# A nanobody against an SCP2 domain, mutation by mutation

Our starting design was a 123-residue nanobody that sat on a largely helical surface of its target, a eukaryotic SCP2 domain-containing protein.

The target sequence: MTLKNDAFPSSAAFDLISDSLSSSDAERKEAIQKGKAVLGFTLKNKEGKEDSWYIDLKDTGKVSKDVPKKVDVTLSLSDDDFGKLVSGKANAQKLFMSGKLKVKGAVTKATAVEPIFKKVQSKAKL

The starting nanobody: EVQLVESGGGVVQPGGSLRLSCAASGFTLAFSINYWYRQAAGIERELIASIRHDGSTKYVDSVKGRFTISRDNSENTMYLQMNSLRAEDTGLYYCASLVFGSVKYSGLFSLYWGQGTLVTVSS

Modelled complex:
């Protein structure tokens, strides 16, 4: 099953995250235990279109394009900046201060993102 | 090394005032989202106030109009001015900061906590 939307090249990362979470029941359970949040991501491409993906680290440990009943925190940024963020090449502080990264909802729960991205970075050699 | 150090807690009478301070080191408060939380005995820690990098603030209803969060960027310190204190304001008060990653700071989003300062409103 492919989560990537070709209009958003960096969304390929969601397939990598999904593969990482599905590769081991132990890793999925650990991600839920540490995350305890449903994360939303809204990306904007160069044509100005938006699309969204969701990572459930509260109950299912799955990535989906289906809108959950409740999203704890939503990160909004460009597709290009998301690619840099996932690969560990972004300056998150600069993105936040310039308004390029918006974090809405239960903002402190955004900390759940980092372990997921680090596993993808390590595995995907990004 | 990132640290948050609270001070200014104490014992006050109902209707009194206290000013809490939270001195930050190892990062810049002005580039973070900063919070005050409180925890009464037997209750989950409660977010009560926040201040963003742009100076915008939010409060929970129970403290709105009585408490004021502020930040002094030159001292890298934030404050909680607490007026018209009530018995139910008794608790352990924590400052917290959500710090965004940069060359200087590890992690993409890191949440740091102070040790807490006790506020007791005697009735």
């Amino acid at each position: 099953m492919t989560l990537k939307n070709d209009a958003f090249p960096s969304s390929a990362a969601f397939d990598l995250i999904s593969d990482s979470l599905s590769s081991s029941d132990a890793e999925r359970k650990e991600a839920i235990q540490k995350g305890k949040a449903v994360l939303g991501f809204t990306l904007k491409n160069k044509e100005g279109k938006e699309d969204s993906w969701y990572i459930d680290l509260k109950d299912t440990g799955k990535v989906s394009k289906d809108v959950p009943k409740k999203v704890d925190v939503t990160l909004s940024l460009s597709d290009d900046d998301f690619g840099k963020l996932v690969s560990g090449k972004a300056n998150a502080q600069k993105l936040f201060m310039s308004g390029k990264l918006k974090v809405k909802g239960a903002v402190t729960k955004a900390t759940a993102v980092e372990p997921i991205f680090k596993k993808v970075q390590s595995k995907a050699k990004l | 090394e990132v640290q948050l150090v609270e001070s200014g807690g104490g014992v006050v009478q109902p209707g009194g005032s206290l000013r809490l301070s939270c001195a930050a080191s190892g990062f810049t408060l002005a580039f973070s989202i900063n919070y005050w939380y409180r925890q009464a005995a037997g209750i989950e820690r409660e977010l009560i106030a926040s201040i963003r990098h742009d100076g915008s603030t939010k409060y929970v209803d129970s403290v709105k109009g009585r408490f004021t969060i502020s930040r002094d960027n030159s001292e890298n310190t934030m404050y909680l001015q607490m007026n018209s204190l009530r018995a139910e304001d008794t608790g352990l008060y924590y400052c917290a900061s959500l710090v965004f990653g940069s060359v200087k700071y590890s992690g993409l989003f890191s949440l740091y906590w102070g040790q807490g300062t006790l506020v007791t409103v005697s009735s």

CDR3 supplied much of the interface. Its Phe100 lay against target Phe96 and its neighbors, Phe109 reached target Leu75 and Leu101, and Leu108 met target Leu85 and Phe117. From CDR1 and CDR2, Phe31, Ile33 and His53 gathered around target Phe96 and Met97. Numbering runs sequentially along each chain, without an antibody scheme.

Every structure here, and every verdict on whether binding rose, fell or held, was computed rather than measured. Each trial began from the best design so far, which I'll call the current lead.

## Trial 1: G107K

We began in CDR3, where Gly107, which only grazed target Glu114, became lysine. The prediction was that, with G107K, the nanobody would bind better, and this became the current lead. Lys107 rested against Glu114, while binder Ser102, Lys104 and Tyr105 picked up contacts with target Asn91, Lys89 and Gly88. Charge attraction is a tempting explanation, but replacing a flexible glycine may simply have steadied the loop.

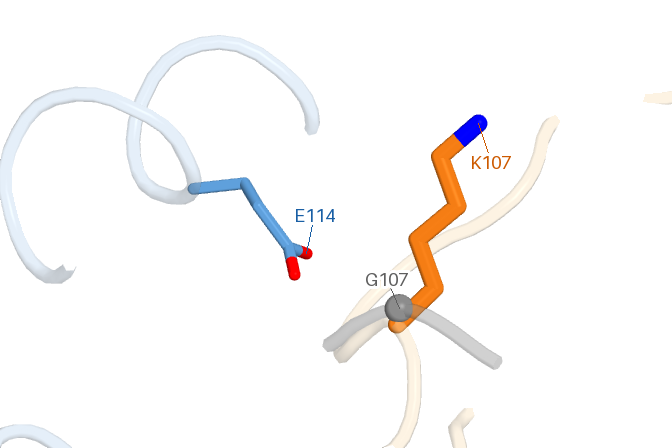
G107K beside target Glu114, with the old residue in gray, the new side chain in orange and the target in blue. The close-ups each come from a single predicted structure, whose polar contacts are dashed; the text counts only contacts that most of the models share.

## Trial 2: H53K

In CDR2, His53 lay against target Phe96 and Met97, and this trial made it lysine. Modeling suggested that, upon H53K, the binder lost a great deal of affinity, so the mutation was dropped. No reliable pose emerged. A flexible, charged side chain was probably a poor substitute for a ring on that hydrophobic patch.

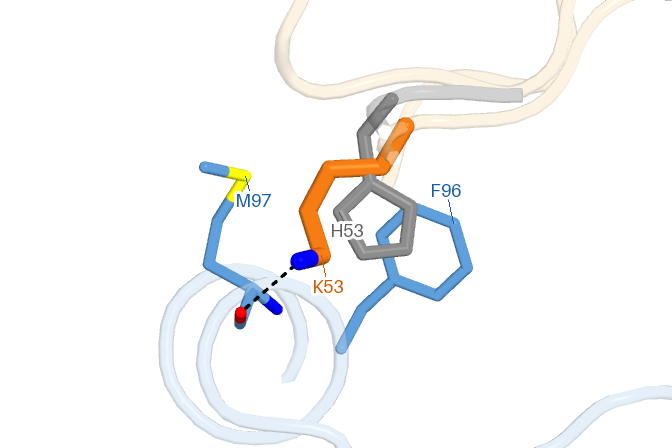
H53K with target Phe96 and Met97.

## Trial 3: L98F/S102N

Next came a pair in CDR3. Leu98 had touched target Val107, while Ser102 met target Gln93 and made a backbone hydrogen bond to target Asn91. The L98F/S102N form was predicted to perform better than the current lead, and both mutations were kept.

Phe98 spread across target Val107, Thr108, Ala110 and Thr111. Asn102 had no lasting contact, and binder Lys104 and Tyr105 let go of the target loop. The ring's wider coverage plausibly outweighed those losses, though neither mutation was tested alone.

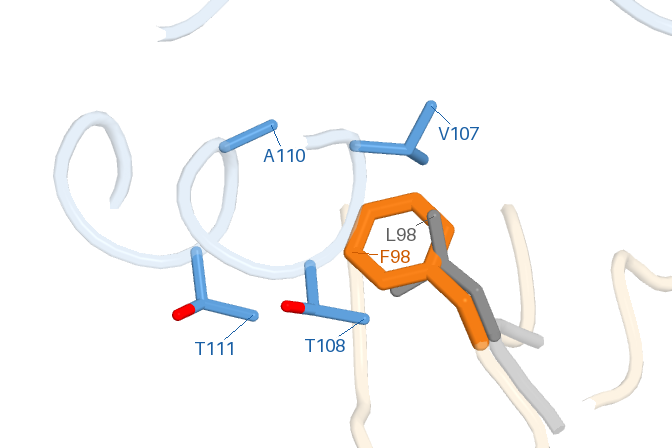
L98F with target Val107, Thr108, Ala110 and Thr111.

## Trial 4: L111Y

Binder Leu111, which leaned on target Thr108, became tyrosine. Against the current lead, the L111Y variant lost on predicted affinity and was set aside. Tyr111 still touched Thr108, and binder Tyr105 regained the target loop. However, binder Arg52 lost its hydrogen bond to the backbone of target Val103, and binder Phe98 left target Ala110. The larger ring may have nudged the interface out of register.

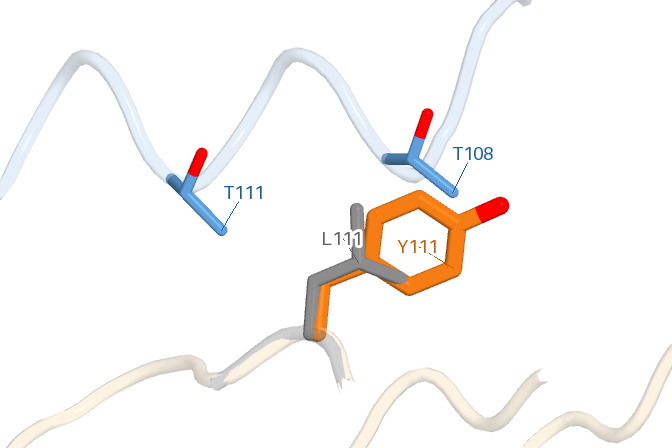
L111Y with target Thr108 and Thr111.

## Trial 5: G101V/F109W

Here two CDR3 residues grew. Gly101 had skimmed target Ala92 and Gln93, and Phe109 had nestled among target Leu75, Leu101, Ala110, Thr111 and Val113. With G101V/F109W, the modeled complex seemed far more loosely bound, and the current lead stood. The binder could not be placed with confidence. Crowding was a reasonable suspect, but at either position or both.

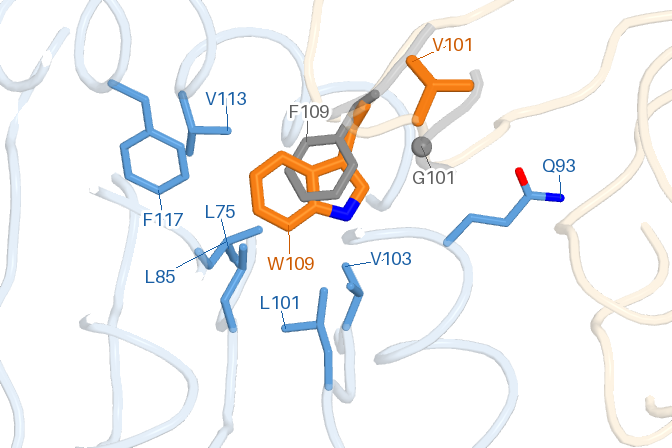
G101V/F109W amid target residues including Leu75, Leu85, Gln93, Leu101 and Phe117.

## Trial 6: F98G

This mutation removed the binder ring that covered target Val107, Thr108, Ala110 and Thr111. With F98G, the nanobody was expected to bind far worse, so Phe98 stayed. Glycine held no stable contact, and binder Phe109 shifted toward target Val107 and Thr108, abandoning target Leu75, Leu101 and Val113. A large side chain at 98 apparently both covered the helix and kept Phe109 in place.

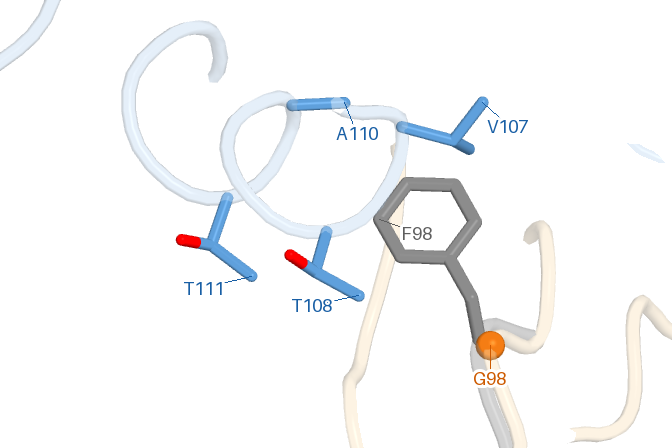
F98G with target Val107, Thr108, Ala110 and Thr111.

## Trial 7: K107S

We returned to binder Lys107, which lay against target Glu114 and now became serine. Modeling suggested that, upon K107S, the binder retained about the same affinity, and the current lead kept its lysine. Serine only brushed Glu114. That argued against an important charge pair, and suggested that the first trial's gain owed more to replacing glycine.

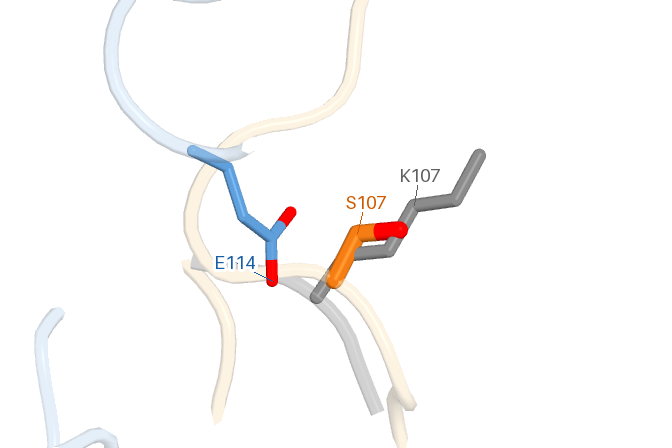
K107S beside target Glu114.

## Trial 8: F100L

Binder Phe100 touched target Ala92, Gln93, Phe96, Leu101 and Val103, and here it became leucine. In the calculations, the F100L form performed far worse than the current lead and was discarded. Leucine kept the helix contacts and added a backbone hydrogen bond to target Gln93, but fell short of target Leu101 and Val103. The site seemed to need the ring's reach as well as its hydrophobicity.

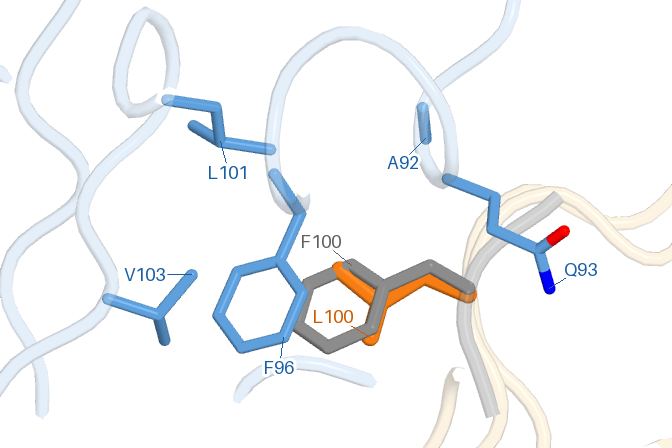
F100L with target Ala92, Gln93, Phe96, Leu101 and Val103.

## Trial 9: H53Y/F100L

The same leucine now came with a tyrosine in place of binder His53, the neighbor of target Phe96 and Met97. Against the current lead, the H53Y/F100L variant lost heavily on computed affinity and went no further. It gave no trustworthy pose. Since F100L had been costly alone, we could say only that tyrosine did not rescue it.

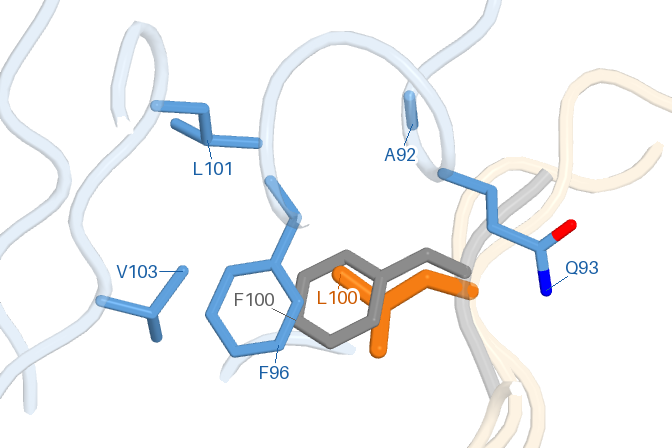
The F100L mutation of this pair, with target Ala92, Gln93, Phe96, Leu101 and Val103.

## Trial 10: Y35K

Over in CDR1, Tyr35 rested on target Thr108 and was exchanged for lysine. With Y35K, the predicted complex seemed much more loosely bound, so tyrosine remained. There was no dependable structure to inspect, but the mutation may have removed a flat packing surface while putting a charge where water could not easily reach it.

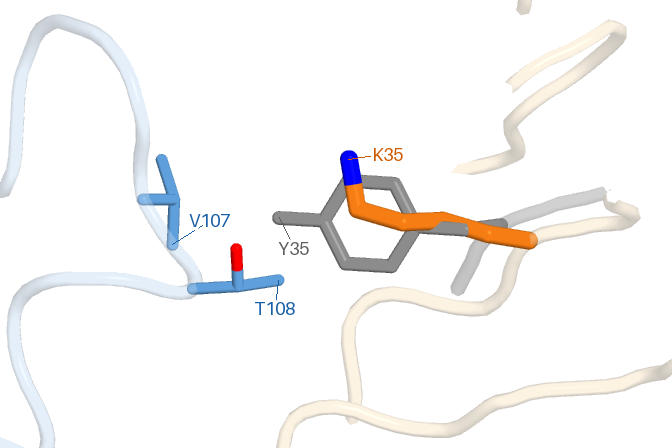
Y35K with target Val107 and Thr108.

## Trial 11: F109D

Aspartate then replaced binder Phe109, the ring among target Leu75, Leu101, Ala110, Thr111 and Val113. The forecast was that, with F109D, the nanobody would bind far worse, and the current lead was unchanged. Its pose was uncertain. Burying a short, charged side chain among mostly nonpolar neighbors is expensive, which probably accounted for the result.

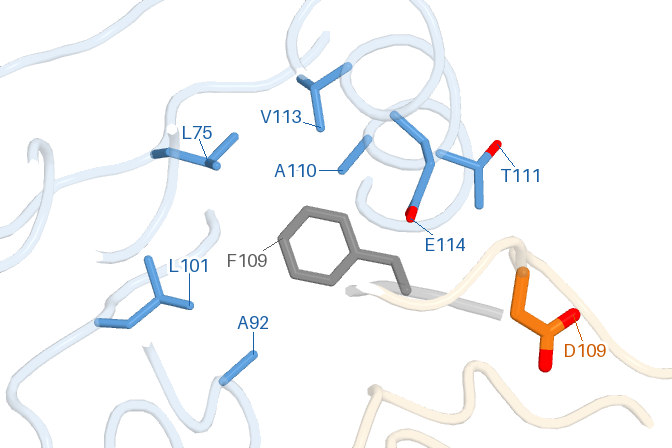
F109D laid onto the earlier design's pose, with target residues including Leu75, Leu101, Ala110 and Val113.

## Trial 12: F109M

The same binder phenylalanine, in the same pocket, next became methionine. Modeling suggested that, upon F109M, the binder lost affinity, so Phe109 stayed. Methionine held target Ala110 and Thr111 but missed target Leu75, Leu101 and Val113. Being nonpolar likely made it less damaging than aspartate, yet its flexible chain did not seem to fill the space as the ring had.

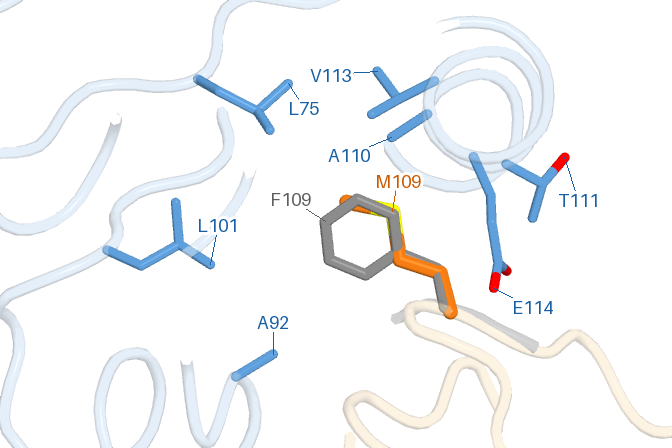
F109M with target residues including Leu75, Leu101, Ala110, Thr111 and Val113.

## Trial 13: V103A

The binder's own Val103, in CDR3, had no consistent contact with the target, and it was trimmed to alanine. The V103A form was predicted to perform better than the current lead and took its place.

Ala103 only grazed target Ala90 and Asn91, but its neighbors engaged. Binder Asn102 made a backbone hydrogen bond to target Asn91, Lys104 met target Lys89, and Tyr105 bonded backbone to backbone with target Gly88. The smaller, unbranched residue may have let the two loops settle together.

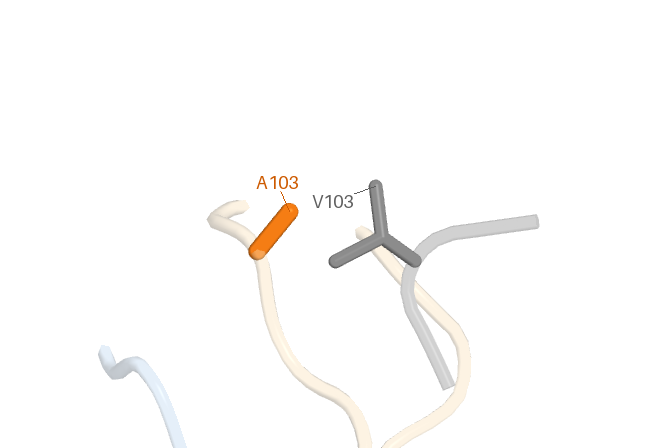
V103A, with the old binder laid onto the new pose and no target residue near enough to draw.

## Trial 14: K107Y

By now binder Lys107 only brushed target Glu114, and this trial made it tyrosine. Against the current lead, the K107Y variant lost on predicted affinity and was not kept. Tyrosine touched Glu114 just as lightly, while binder Tyr105 lost its hold on target Gly88 and Lys89. Where lysine and serine had both fitted, a bulky ring perhaps disturbed the loop's shape.

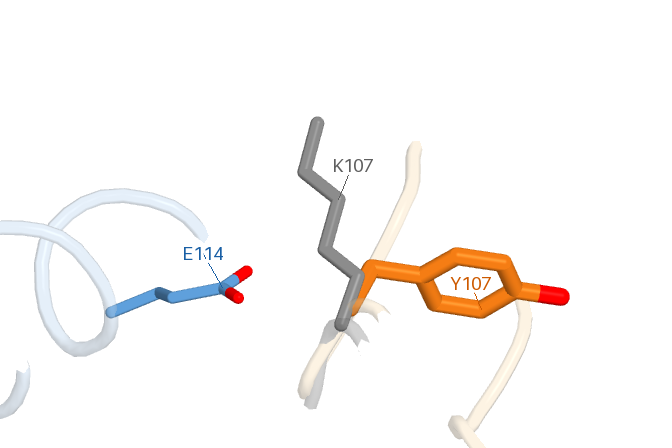
K107Y beside target Glu114.

## Trial 15: F31P/Y105F

This pair spanned CDR1 and CDR3. Phe31 had lain against target Gln93 and Met97, and Tyr105 against target Gly88 and Lys89, with a backbone hydrogen bond to Gly88. With F31P/Y105F, the modeled complex seemed far more loosely bound, and neither mutation was adopted.

Pro31 kept the same partners, but Phe105 disengaged, and binder Asn102 and Lys104 lost their links to target Asn91 and Lys89. Proline may have distorted CDR1, or the missing hydroxyl may have unsettled CDR3; the trial could not separate the two.

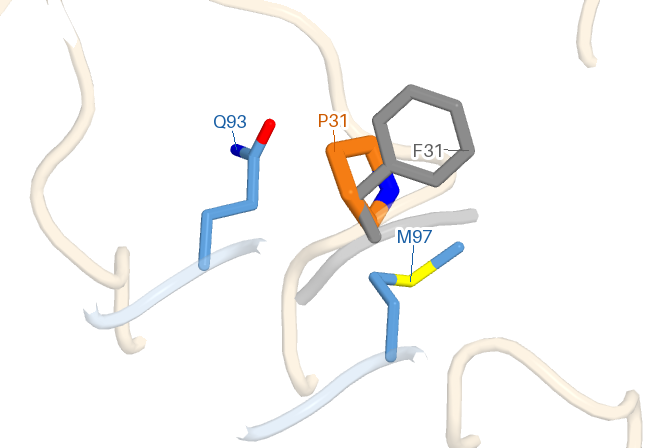
F31P with target Gln93 and Met97.

## Trial 16: I33L/F100G

Binder Ile33, which touched target Phe96 and Val107, became leucine, while binder Phe100, bridging target Ala92, Gln93 and Phe96 to Leu101 and Val103, became glycine. With I33L/F100G, the nanobody was expected to bind far worse, and the current lead held. No convincing pose was found. Given F100L, losing the ring was the likelier cause, and the effect of I33L remained unknown.

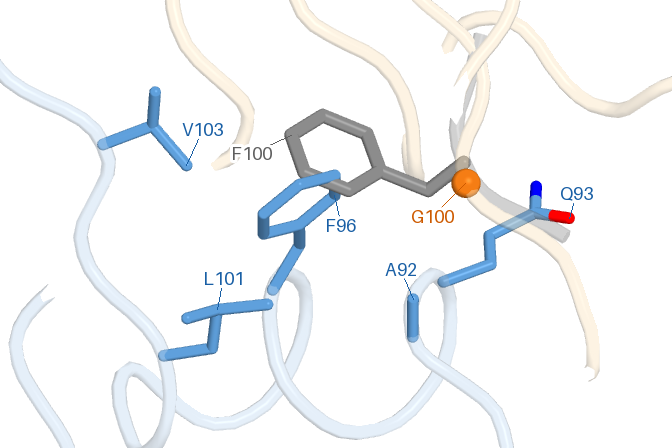
F100G with target Ala92, Gln93, Phe96, Leu101 and Val103.

## What this target asked of a binder

The best design came from trial 13 and carried L98F/S102N/V103A/G107K. It was predicted to bind far better than the starting design, with a confidently modeled interface.

Its sequence: EVQLVESGGGVVQPGGSLRLSCAASGFTLAFSINYWYRQAAGIERELIASIRHDGSTKYVDSVKGRFTISRDNSENTMYLQMNSLRAEDTGLYYCASFVFGNAKYSKLFSLYWGQGTLVTVSS

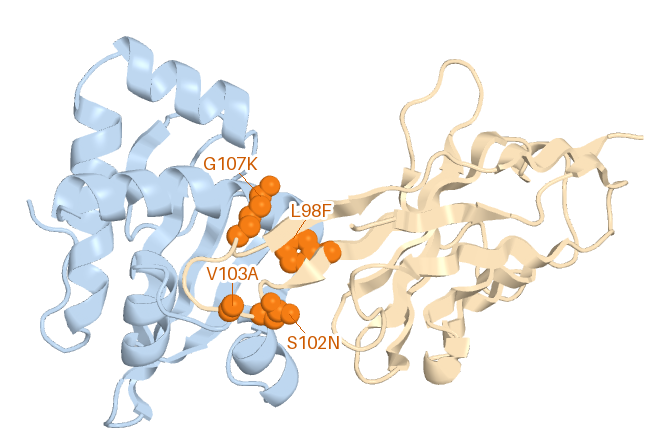
The whole final complex, with the target in pale blue, the binder in pale orange and side chains that differ from the start as orange spheres.

So what should you take away? The predictions favored an aromatic core in CDR3: Phe98 across the target helix from Val107 to Thr111, Phe100 reaching from target Phe96 to Leu101 and Val103, and Phe109 among target Leu75, Leu101 and Val113. Around that core, they favored keeping rings at binder positions 35 and 53, and leucine over tyrosine at 111. Binder Phe31, Ile33, Arg52 and Leu108 also lined the interface, though none was tested alone.

They also favored a CDR3 that could lay its backbone along the target loop from Gly88 to Asn91, apparently helped by a small alanine at binder position 103. At binder position 107, lysine and serine did about equally well, while glycine and tyrosine each fell behind lysine.

By these predictions, you should avoid shrinking the core phenylalanines or putting lysine at binder positions 35 or 53, or aspartate at 109. Be wary, too, of enlarging 101 and 109 together, and of the F31P/Y105F pair. The modeled target rewarded well-fitted rings on its hydrophobic surface and close backbone contact along its neighboring loop.